Side-chain replacements in a minibinder against a Clostridium ADP-ribosylglycohydrolase family protein

The target was an ADP-ribosylglycohydrolase family protein from Clostridium, possibly a single domain of it, with this sequence: MNRIMNSIKMGALCDALGEPLEFKTNNFDNVTYDDYEITDDTQMTLFVMEGLTQGNVKKALLEWYCTQSYGNDIKNPMCWFYKDARMHKQMAPGLTCLSSLEELYYNNEREENDSKGNGALIRSAPYGMLNCDSVEAYEKAYKDSLITHDHYYSAVSSGIFAYMINIILRENITIEEATKRGIEYLKEIENTEEIIKLLESALYLSNNLDKNPYDALGEGWVAEECLAIAVYSALFYEKTKDLNKAIKLAIHHKGDSDSTGAVFGNLVGLFVNEVNEKTNCDDIIVRVVNDFCEKFKILA

The starting design was a 70-residue minibinder: MTERERDRREEIRNRILRVLFLFRRVLEARRRGRDDGDDVRRLFRRVQRAAEFYREHFPDDGDDDFLRLF

Predicted structure:
Amino acid sequence: MNRIMNSIKMGALCDALGEPLEFKTNNFDNVTYDDYEITDDTQMTLFVMEGLTQGNVKKALLEWYCTQSYGNDIKNPMCWFYKDARMHKQMAPGLTCLSSLEELYYNNEREENDSKGNGALIRSAPYGMLNCDSVEAYEKAYKDSLITHDHYYSAVSSGIFAYMINIILRENITIEEATKRGIEYLKEIENTEEIIKLLESALYLSNNLDKNPYDALGEGWVAEECLAIAVYSALFYEKTKDLNKAIKLAIHHKGDSDSTGAVFGNLVGLFVNEVNEKTNCDDIIVRVVNDFCEKFKILA
Amino acid sequence: MTERERDRREEIRNRILRVLFLFRRVLEARRRGRDDGDDVRRLFRRVQRAAEFYREHFPDDGDDDFLRLF
């Protein structure tokens, strides 16, 4: 229980820490925080968790879509926090998520897209927290990605993220070991070579901390780069125990900082003792996680 | 331009477009009196940063190329 709670809380915190850094290219330390406001990354994660608890993730995602549009009021929502104003705050969610869910909402079907964005990856951690085996966690997160994103790399990145979280929780292993095992699993799957290469680069760079990681890992706009930056930053934390520096590695770059922050927070949060800083959604997070763990009989 | 570079550019353009769509929606909410002044200021700075970021990442694009995102 505490590991899952800390994962979701740390993901939410690093999402919020990354938000003001969007489109910054330098002077990353020059940011003032009044409070810690979550973005769509955390909103969607909470809707996915509640959707899993209630047995209908697609419906939960459609309810999230309605919170991000005007004129689409749901009288009897499935997700208990649906009417909370914090879920209705629009933080510029990805066009792929919005357009896919809009088409599904109005037409019950959507056009294929070729989006490589990270909008499915950032919401996928709850699939790794299910009381299931790692391959099942992979498959469920993979399928969740396909609700909004048709590109293979989005689905594989989401799947392997959930896979790694699942084996960390079930087997109580390190981030490094989970990354190596994730790579070995991806080798059994066709057309994953570029994702493997990025994860191998994250491992290599975590053993060569004097090198600039972003040249190899990218900027995190696409799903596999977002995952690689998050994994590298989490490996840095594992080796150094310097959480503040690891957070800066995850979010102090020219790329998609709230997304790499959220994914990083989900990983590193599995290993921290507590999350002392509270986001503006801490109360919602606590209840959503507790309900999820009760539903799936997950013990603290 | 490599495939990774093309993919990155596409996602950056999509992100900038979303910020501009949000800006339009905030202006609509402001007309209806639902807007928080702090949210407006934060979004305005975000739009400014998006424009600067665009010019930095797409230095060969002109103003007309940027406007085509709308």
């Amino acid at each position: 229980m505490n590991r899952i709670m800390n994962s979701i809380k740390m993901g939410a915190l690093c999402d919020a820490l990354g938000e003001p850094l969007e489109f910054k290219t330098n002077n990353f330390d020059n940011v003032t925080y009044d409070d810690y406001e979550i973005t769509d990354d955390t909103q969607m994660t909470l809707f996915v968790m509640e959707g899993l608890t209630q047995g209908n993730v697609k419906k939960a995602l459609l309810e999230w879509y309605c919170t991000q549009s005007y004129g689409n009021d749901i009288k009897n929502p499935m997700c208990w926090f649906y009417k909370d104003a914090r879920m209705h705050k629009q933080m510029a969610p990805g066009l792929t998520c919005l357009s896919s869910l809009e088409e599904l909402y109005y037409n019950n079907e959507r056009e294929e897209n070729d989006s490589k964005g990270n909008g499915a990856l950032i919401r996928s951690a709850p699939y790794g927290m299910l009381n299931c085996d790692s391959v099942e966690a992979y498959e469920k997160a993979y399928k969740d990605s396909l609700i909004t994103h048709d590109h293979y790399y989005s689905a594989v990145s989401s799947g392997i993220f959930a896979y790694m979280i699942n084996i960390i929780l079930r087997e109580n292993i390190t981030i490094e070991e989970a990354t190596k095992r994730g790579i070995e699993y991806l080798k059994e799957i066709e057309n994953t070579e570029e994702i493997i290469k990025l994860l191998e680069s994250a491992l290599y760079l975590s053993n060569n901390l004097d090198k600039n990681p972003y040249d190899a890992l990218g900027e995190g706009w696409v799903a596999e780069e977002c995952l690689a930056i998050a994994v590298y930053s989490a490996l840095f934390y594992e080796k150094t125990k310097d959480l503040n520096k690891a957070i800066k590695l995850a979010i102090h770059h020219k790329g998609d900082s709230d997304s790499t922050g959220a994914v990083f927070g989900n990983l590193v949060g599995l290993f921290v003792n507590e999350v002392n800083e509270k986001t503006n959604c801490d109360d919602i997070i606590v209840r959503v996680v507790n309900d999820f763990c009760e539903k799936f009989k997950i013990l603290a | 331009m490599t495939e990774r570079e093309r993919d990155r550019r596409e996602e950056i353009r999509n992100r900038i477009l979303r910020v501009l769509f949000l800006f339009r929606r905030v202006l609509e909410a402001r007309r209806r009196g639902r807007d928080d002044g702090d949210d407006v200021r934060r979004l305005f700075r975000r739009v400014q940063r998006a424009a600067e970021f665009y010019r930095e990442h797409f230095p060969d694009d002109g103003d007309d190329d940027f406007l085509r995102l709308f």

The site on the target combined the aromatic rings of Phe23 and Trp221 with the acidic side chains of Glu19, Glu22, Glu225 and Asp256, and took in the stretch from Lys89 to Leu95. The binder met it with two helices. Structures and gains or losses in binding were all predicted by computation, and none was checked experimentally. Each candidate was made from the best design so far, the incumbent, and compared with it.

The first candidate carried Arg15→Leu + Glu56→Asn. In the binder's first helix, Arg15 formed salt bridges with target Glu22 and Asp256 and lay against Phe23 and Trp221; in its second, Glu56 hydrogen-bonded to target Thr25. The pair was predicted to diminish binding. The complex could not be modelled reliably, leaving the new contacts unknown. Removing a positive charge beside acidic groups was a plausible cause, though either replacement could have contributed.

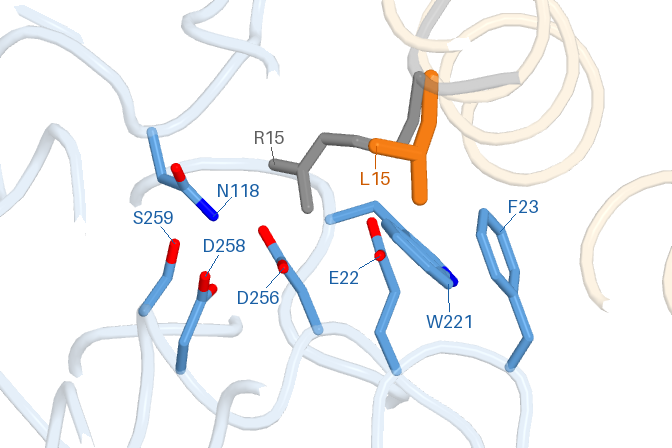
Arg15→Leu, with the old side chain in gray, the new one in orange, and target residues including Glu22, Phe23, Trp221 and Asp256 in blue. The close-ups each come from a single predicted structure, whose polar contacts are dashed; the description keeps to bonds found in a majority of the models.

Leu17→Val shortened a first-helix side chain that only grazed target Leu95. Predicted affinity rose, and this candidate became the incumbent. Valine made a fuller contact with Leu95, suggesting that its compact, branched shape fitted that hydrophobic neighbour better.

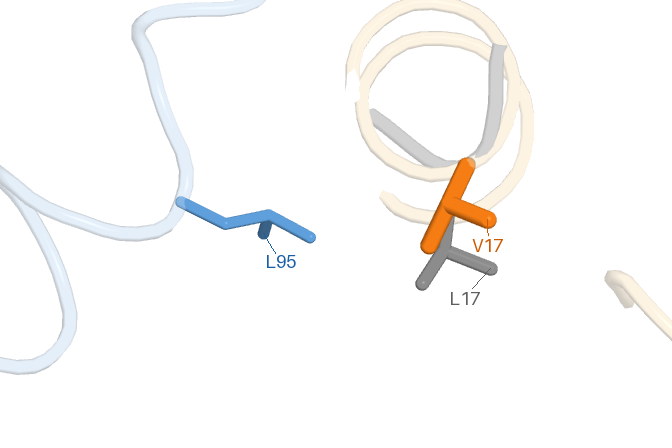
Leu17→Val beside target Leu95.

Arg42→Glu + Phe53→Leu altered the second helix, where Arg42 sat near the similarly charged target Lys89 and Phe53 touched target Phe23, Thr25 and Trp221. Computed binding went down sharply. Glu42 faced a like charge of its own in target Glu19, Leu53 no longer reached Thr25, and binder Glu56 lost its hydrogen bond there. Both repulsion and the missing aromatic ring may have mattered.

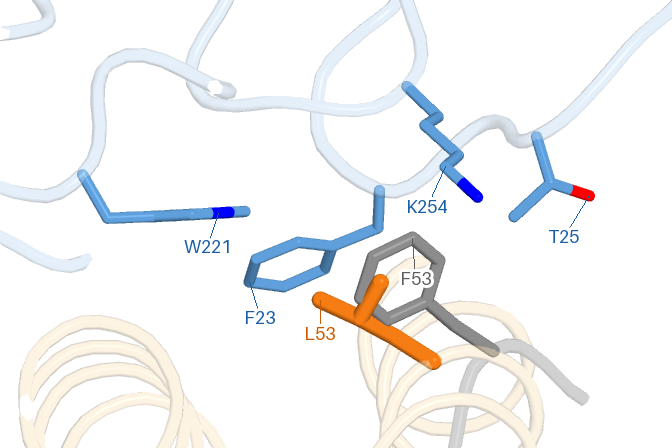
Phe53→Leu with target Phe23, Thr25, Trp221 and Lys254.

In Ile16→Leu + Arg34→Val, the original isoleucine rested on target Phe23, while the arginine, in the binder's loop, brushed target Tyr70. The candidate was expected to be a weaker binder. Leu16 still touched Phe23, and Val34 had no lasting contact with the target. These small differences did not clearly explain the decline.

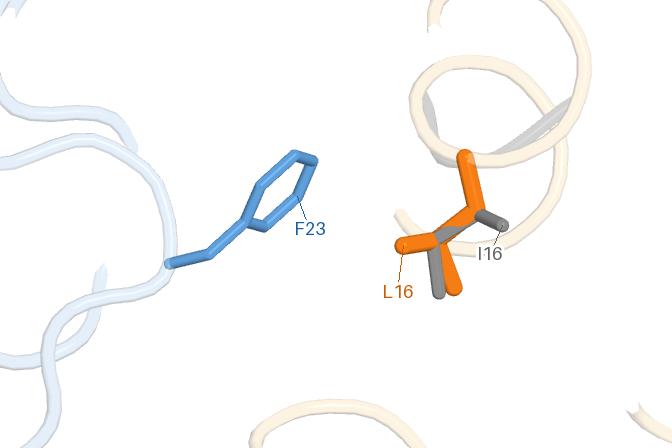
Ile16→Leu next to target Phe23.

Glu11→Leu replaced a first-helix residue that hydrogen-bonded to the backbone of target Gly117 and lay against Trp221. Predicted affinity fell. Leucine touched Gly117, Trp221 and also target Val222, but the hydrogen bond was gone, as was that from binder Arg4 to target Ala216. Added hydrophobic contact apparently did not repay the lost polar interactions.

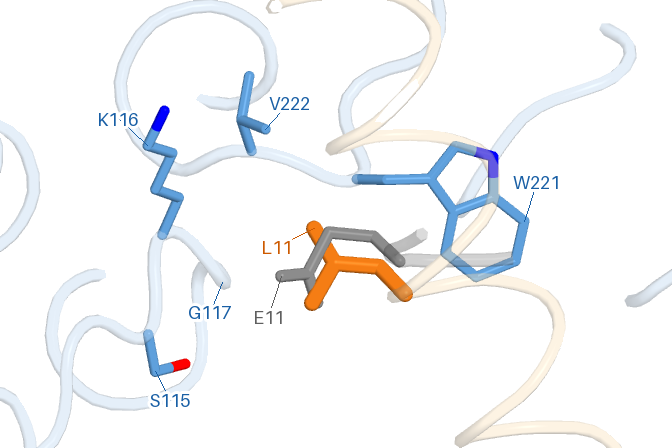
Glu11→Leu among target Ser115, Lys116, Gly117, Trp221 and Val222.

Arg18→Lys exchanged one basic residue for another where the first helix met target Ala92 and Leu95. The candidate ranked worse. Lysine kept the contact with Leu95 but not with Ala92. Since the charge was unchanged, arginine's longer reach and broad, flat tip were probably what suited this surface.

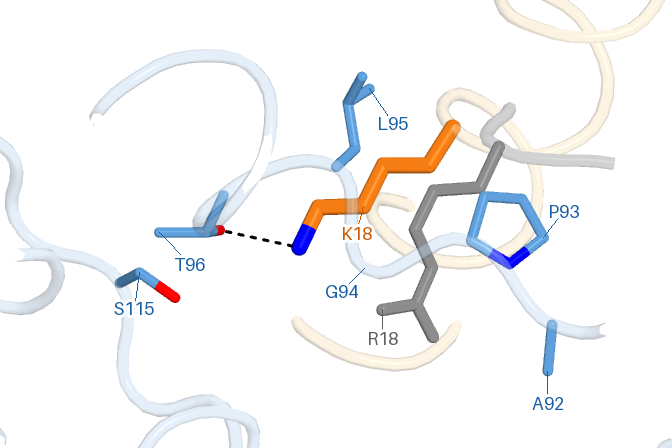
Arg18→Lys near target Ala92, Pro93, Gly94 and Leu95.

Arg4→Tyr + Ala29→Ile changed opposite ends of the first helix. Arg4 made a salt bridge with target Glu225 and a hydrogen bond to the Ala216 backbone, whereas Ala29 had no regular partner. The combination was predicted to diminish binding greatly. Tyr4 touched target Val222 and hydrogen-bonded to Glu225, and Ile29 reached target Tyr70, but binder Glu11 came away from target Trp221. The lost salt bridge was a likely cost, although neither replacement was tested alone.

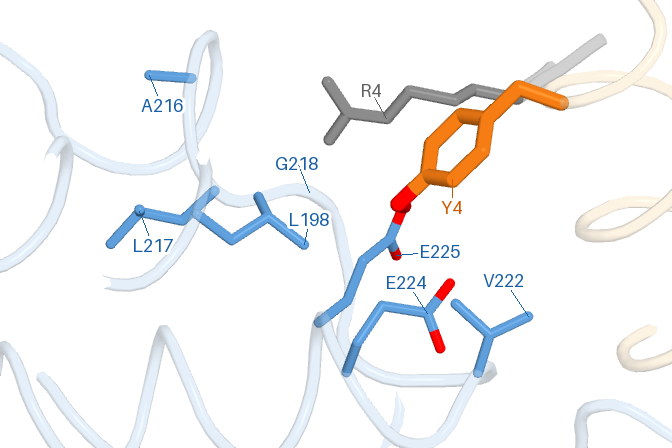
Arg4→Tyr with target residues including Ala216, Val222 and Glu225.

Next came Ile12→Leu + Arg42→Asn. Binder Ile12, in the first helix, leaned on target Trp221, and binder Arg42 lay near target Lys89. This candidate ranked far worse. No dependable arrangement of the complex emerged, so contacts could not explain the result or assign it to either position.

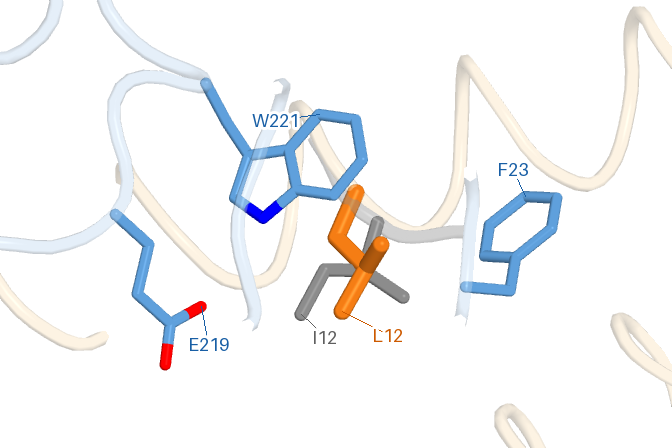
Ile12→Leu with target Phe23, Glu219 and Trp221.

Glu11→Met + Ile16→Phe involved the glutamate bonded to target Gly117 and the isoleucine resting on target Phe23. Predicted affinity fell steeply. Met11 retained only the contact with target Trp221, and Phe16 found no stable partner. As with leucine at position 11, losing the backbone hydrogen bond probably hurt, and the ring at position 16 may have been too bulky to sit where isoleucine had.

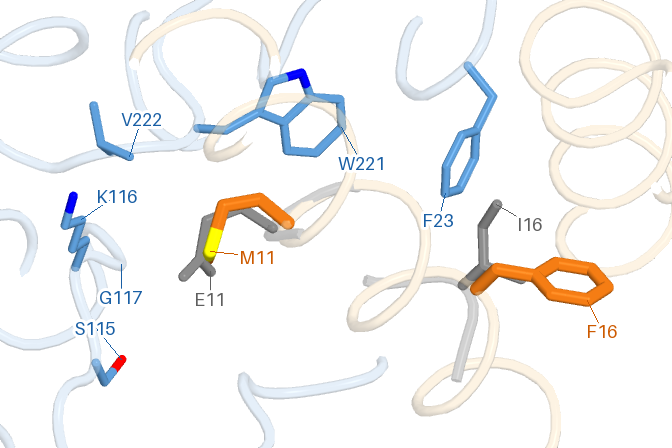
Glu11→Met + Ile16→Phe with target residues including Phe23, Gly117 and Trp221.

Arg8→Phe put an aromatic ring in place of a first-helix arginine that paired with target Glu225 and lay along Glu219 and Trp221. The candidate was expected to be a much weaker binder. Its placement on the target was uncertain, but the single replacement suggested that this acidic patch favored a flexible, positively charged side chain, even with a tryptophan close by.

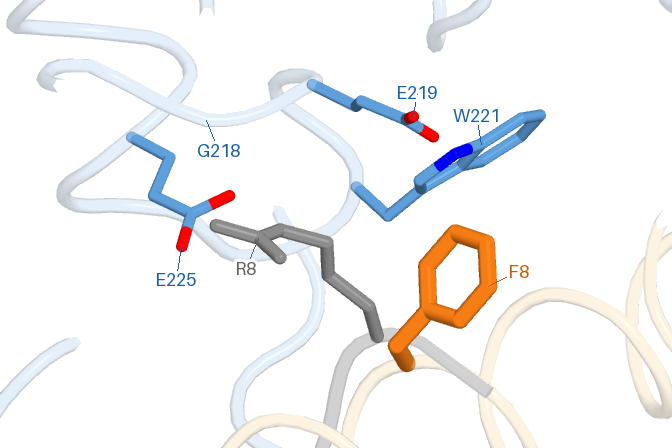
Arg8→Phe near target Gly218, Glu219, Trp221 and Glu225.

Val26→Thr + Arg46→Lys changed a residue in each helix. Val26 had no consistent target contact, and Arg46 formed a salt bridge with target Glu22. Computed binding went up, and both replacements joined Val17 in the incumbent. Lys46 bridged target Glu19 as well as Glu22 and touched Phe23, while binder His57 gained a hydrogen bond to target Glu219. Thr26 stayed out of contact, making lysine's fit between the acids the likelier explanation, though its effect was not isolated.

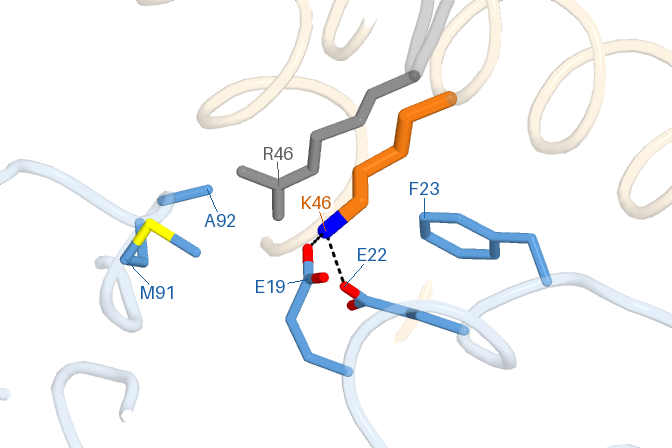
Arg46→Lys with target Glu19, Glu22, Phe23, Met91 and Ala92.

Ile12→Ala + Gly37→Ala trimmed the side chain against target Trp221 and added a methyl group at a second-helix position with no persistent target contact. The pair was predicted to boost binding and was carried forward. Ala12 still touched Trp221, and binder Arg49 gained contacts with target Pro20, Lys24 and the Glu19 backbone. A smaller residue at 12 may have let the binder settle more closely, while Ala37, still without a partner, may have steadied its helix, since alanine favors helices more than glycine does.

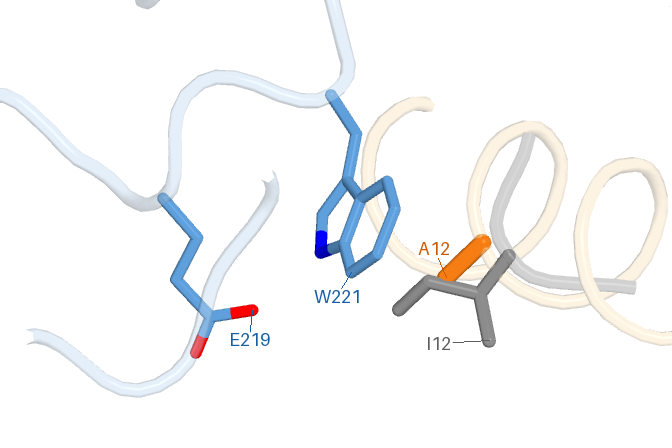
Ile12→Ala beside target Glu219 and Trp221.

In Val19→Ala + Asp36→Ser, the first-helix valine by now only skimmed target Phe23 and Ala92, and the loop aspartate had no settled contact. The candidate ranked worse. Ala19 skimmed the same residues and Ser36 gained no partner, so the contacts offered no explanation.

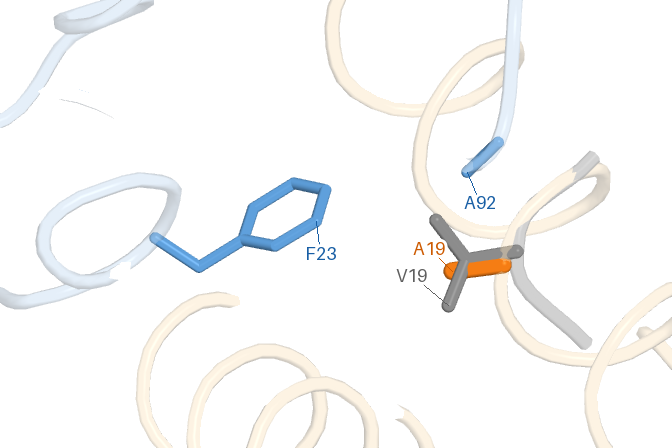
Val19→Ala with target Phe23 and Ala92.

Arg15→Lys + Arg34→Leu replaced the arginine that bridged target Glu22 and Asp256, along with a loop arginine that no longer engaged the target. Predicted affinity was essentially unchanged, and the incumbent stayed. Lys15 paired with Glu22 and touched target Phe23, Ala92 and Trp221, though it lacked the Asp256 bridge; Leu34 remained unengaged. Keeping the charge and a long side chain at 15 probably preserved much of the interaction.

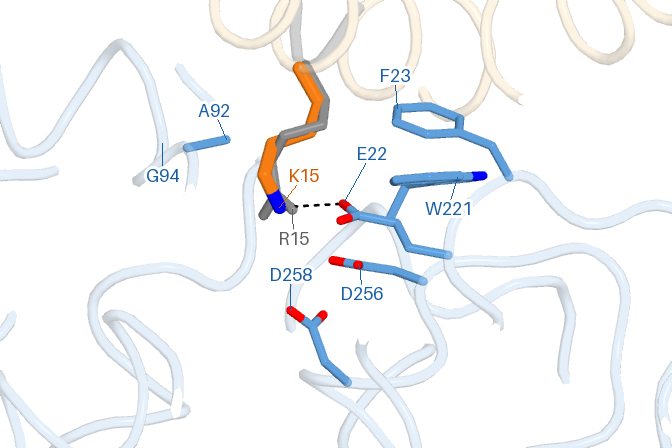
Arg15→Lys with target residues including Glu22, Phe23, Trp221 and Asp256.

Arg15→Lys was then made alone, again starting from salt bridges to target Glu22 and Asp256. Computed binding stayed about level, and the replacement was not kept. Here lysine reached both acids and lay against target Phe23, Ala92 and Trp221. Unlike binder position 18, this position appeared to accept either basic residue, which illustrates how the same conservative exchange depends on its surroundings.

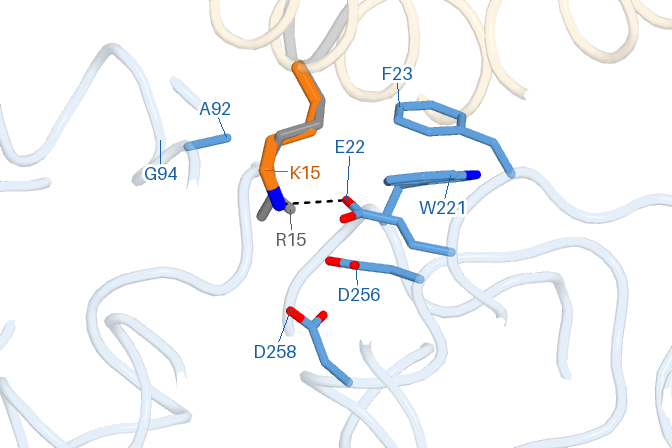
Arg15→Lys among target residues including Glu22, Ala92, Trp221 and Asp256.

Ala12→Val enlarged the binder side chain facing target Trp221. The candidate was expected to be a weaker binder. Valine still touched the ring, but binder Arg18 lost its hydrogen bond to the target Pro93 backbone, and binder Arg49 lost its bond to the target Glu19 backbone and its packing against Pro20. Those Arg49 contacts had appeared together with Ala12, supporting the inference that bulk here held other parts of the binder away.

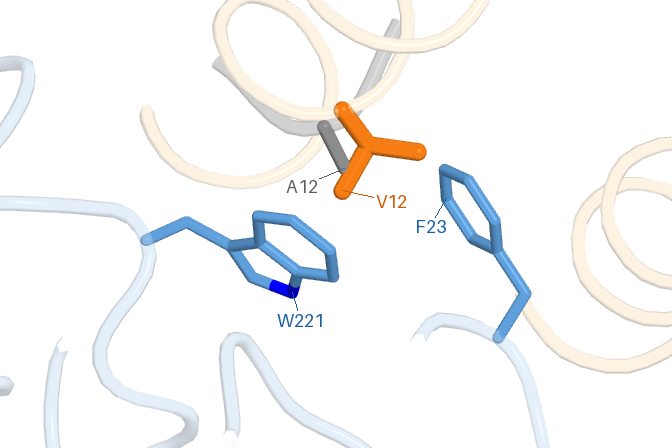
Ala12→Val beside target Phe23 and Trp221.

The best design overall carried Ile12→Ala + Leu17→Val + Val26→Thr + Gly37→Ala + Arg46→Lys. It ranked far better than the starting design, and its interface was predicted with confidence. Its sequence was: MTERERDRREEARNRIVRVLFLFRRTLEARRRGRDDADDVRRLFRKVQRAAEFYREHFPDDGDDDFLRLF

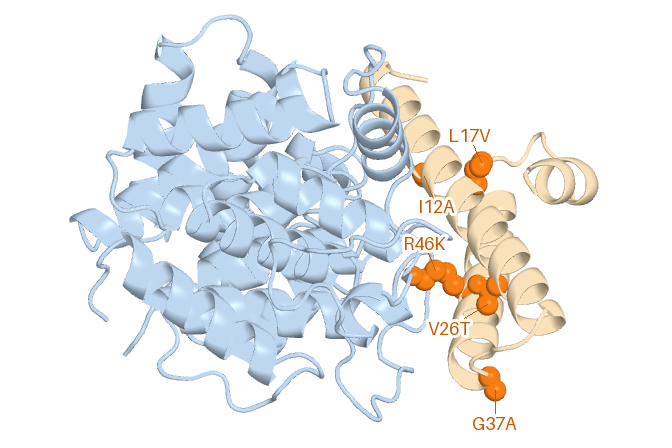
The whole final complex, with the target in pale blue, the binder in pale orange and side chains that differ from the start as orange spheres.

Taken together, the predictions favored a binder that met this target's acidic groups with long, positively charged side chains. That meant arginine at binder positions 4 and 8 for target Glu225, arginine or lysine at 15 for target Glu22 and Asp256, and probably lysine at 46 for target Glu19 and Glu22. They also favored polar groups able to reach the target's backbone, with binder Glu11 bonding to Lys116 and Gly117, and binder Arg18 to Pro93.

Around the target's hydrophobic residues, the predictions favored fit over size: alanine at binder position 12 against Trp221, and valine at 17 near Leu95. On the less direct evidence of paired replacements, they also favored keeping binder Ile16 against target Phe23, and binder Phe53 across target Phe23, Thr25 and Trp221. The changes they argued against were uncharged residues at binder positions 4, 8, 11 and 15, lysine at 18, added bulk at 12 and, more tentatively, an acid at 42 beside target Glu19.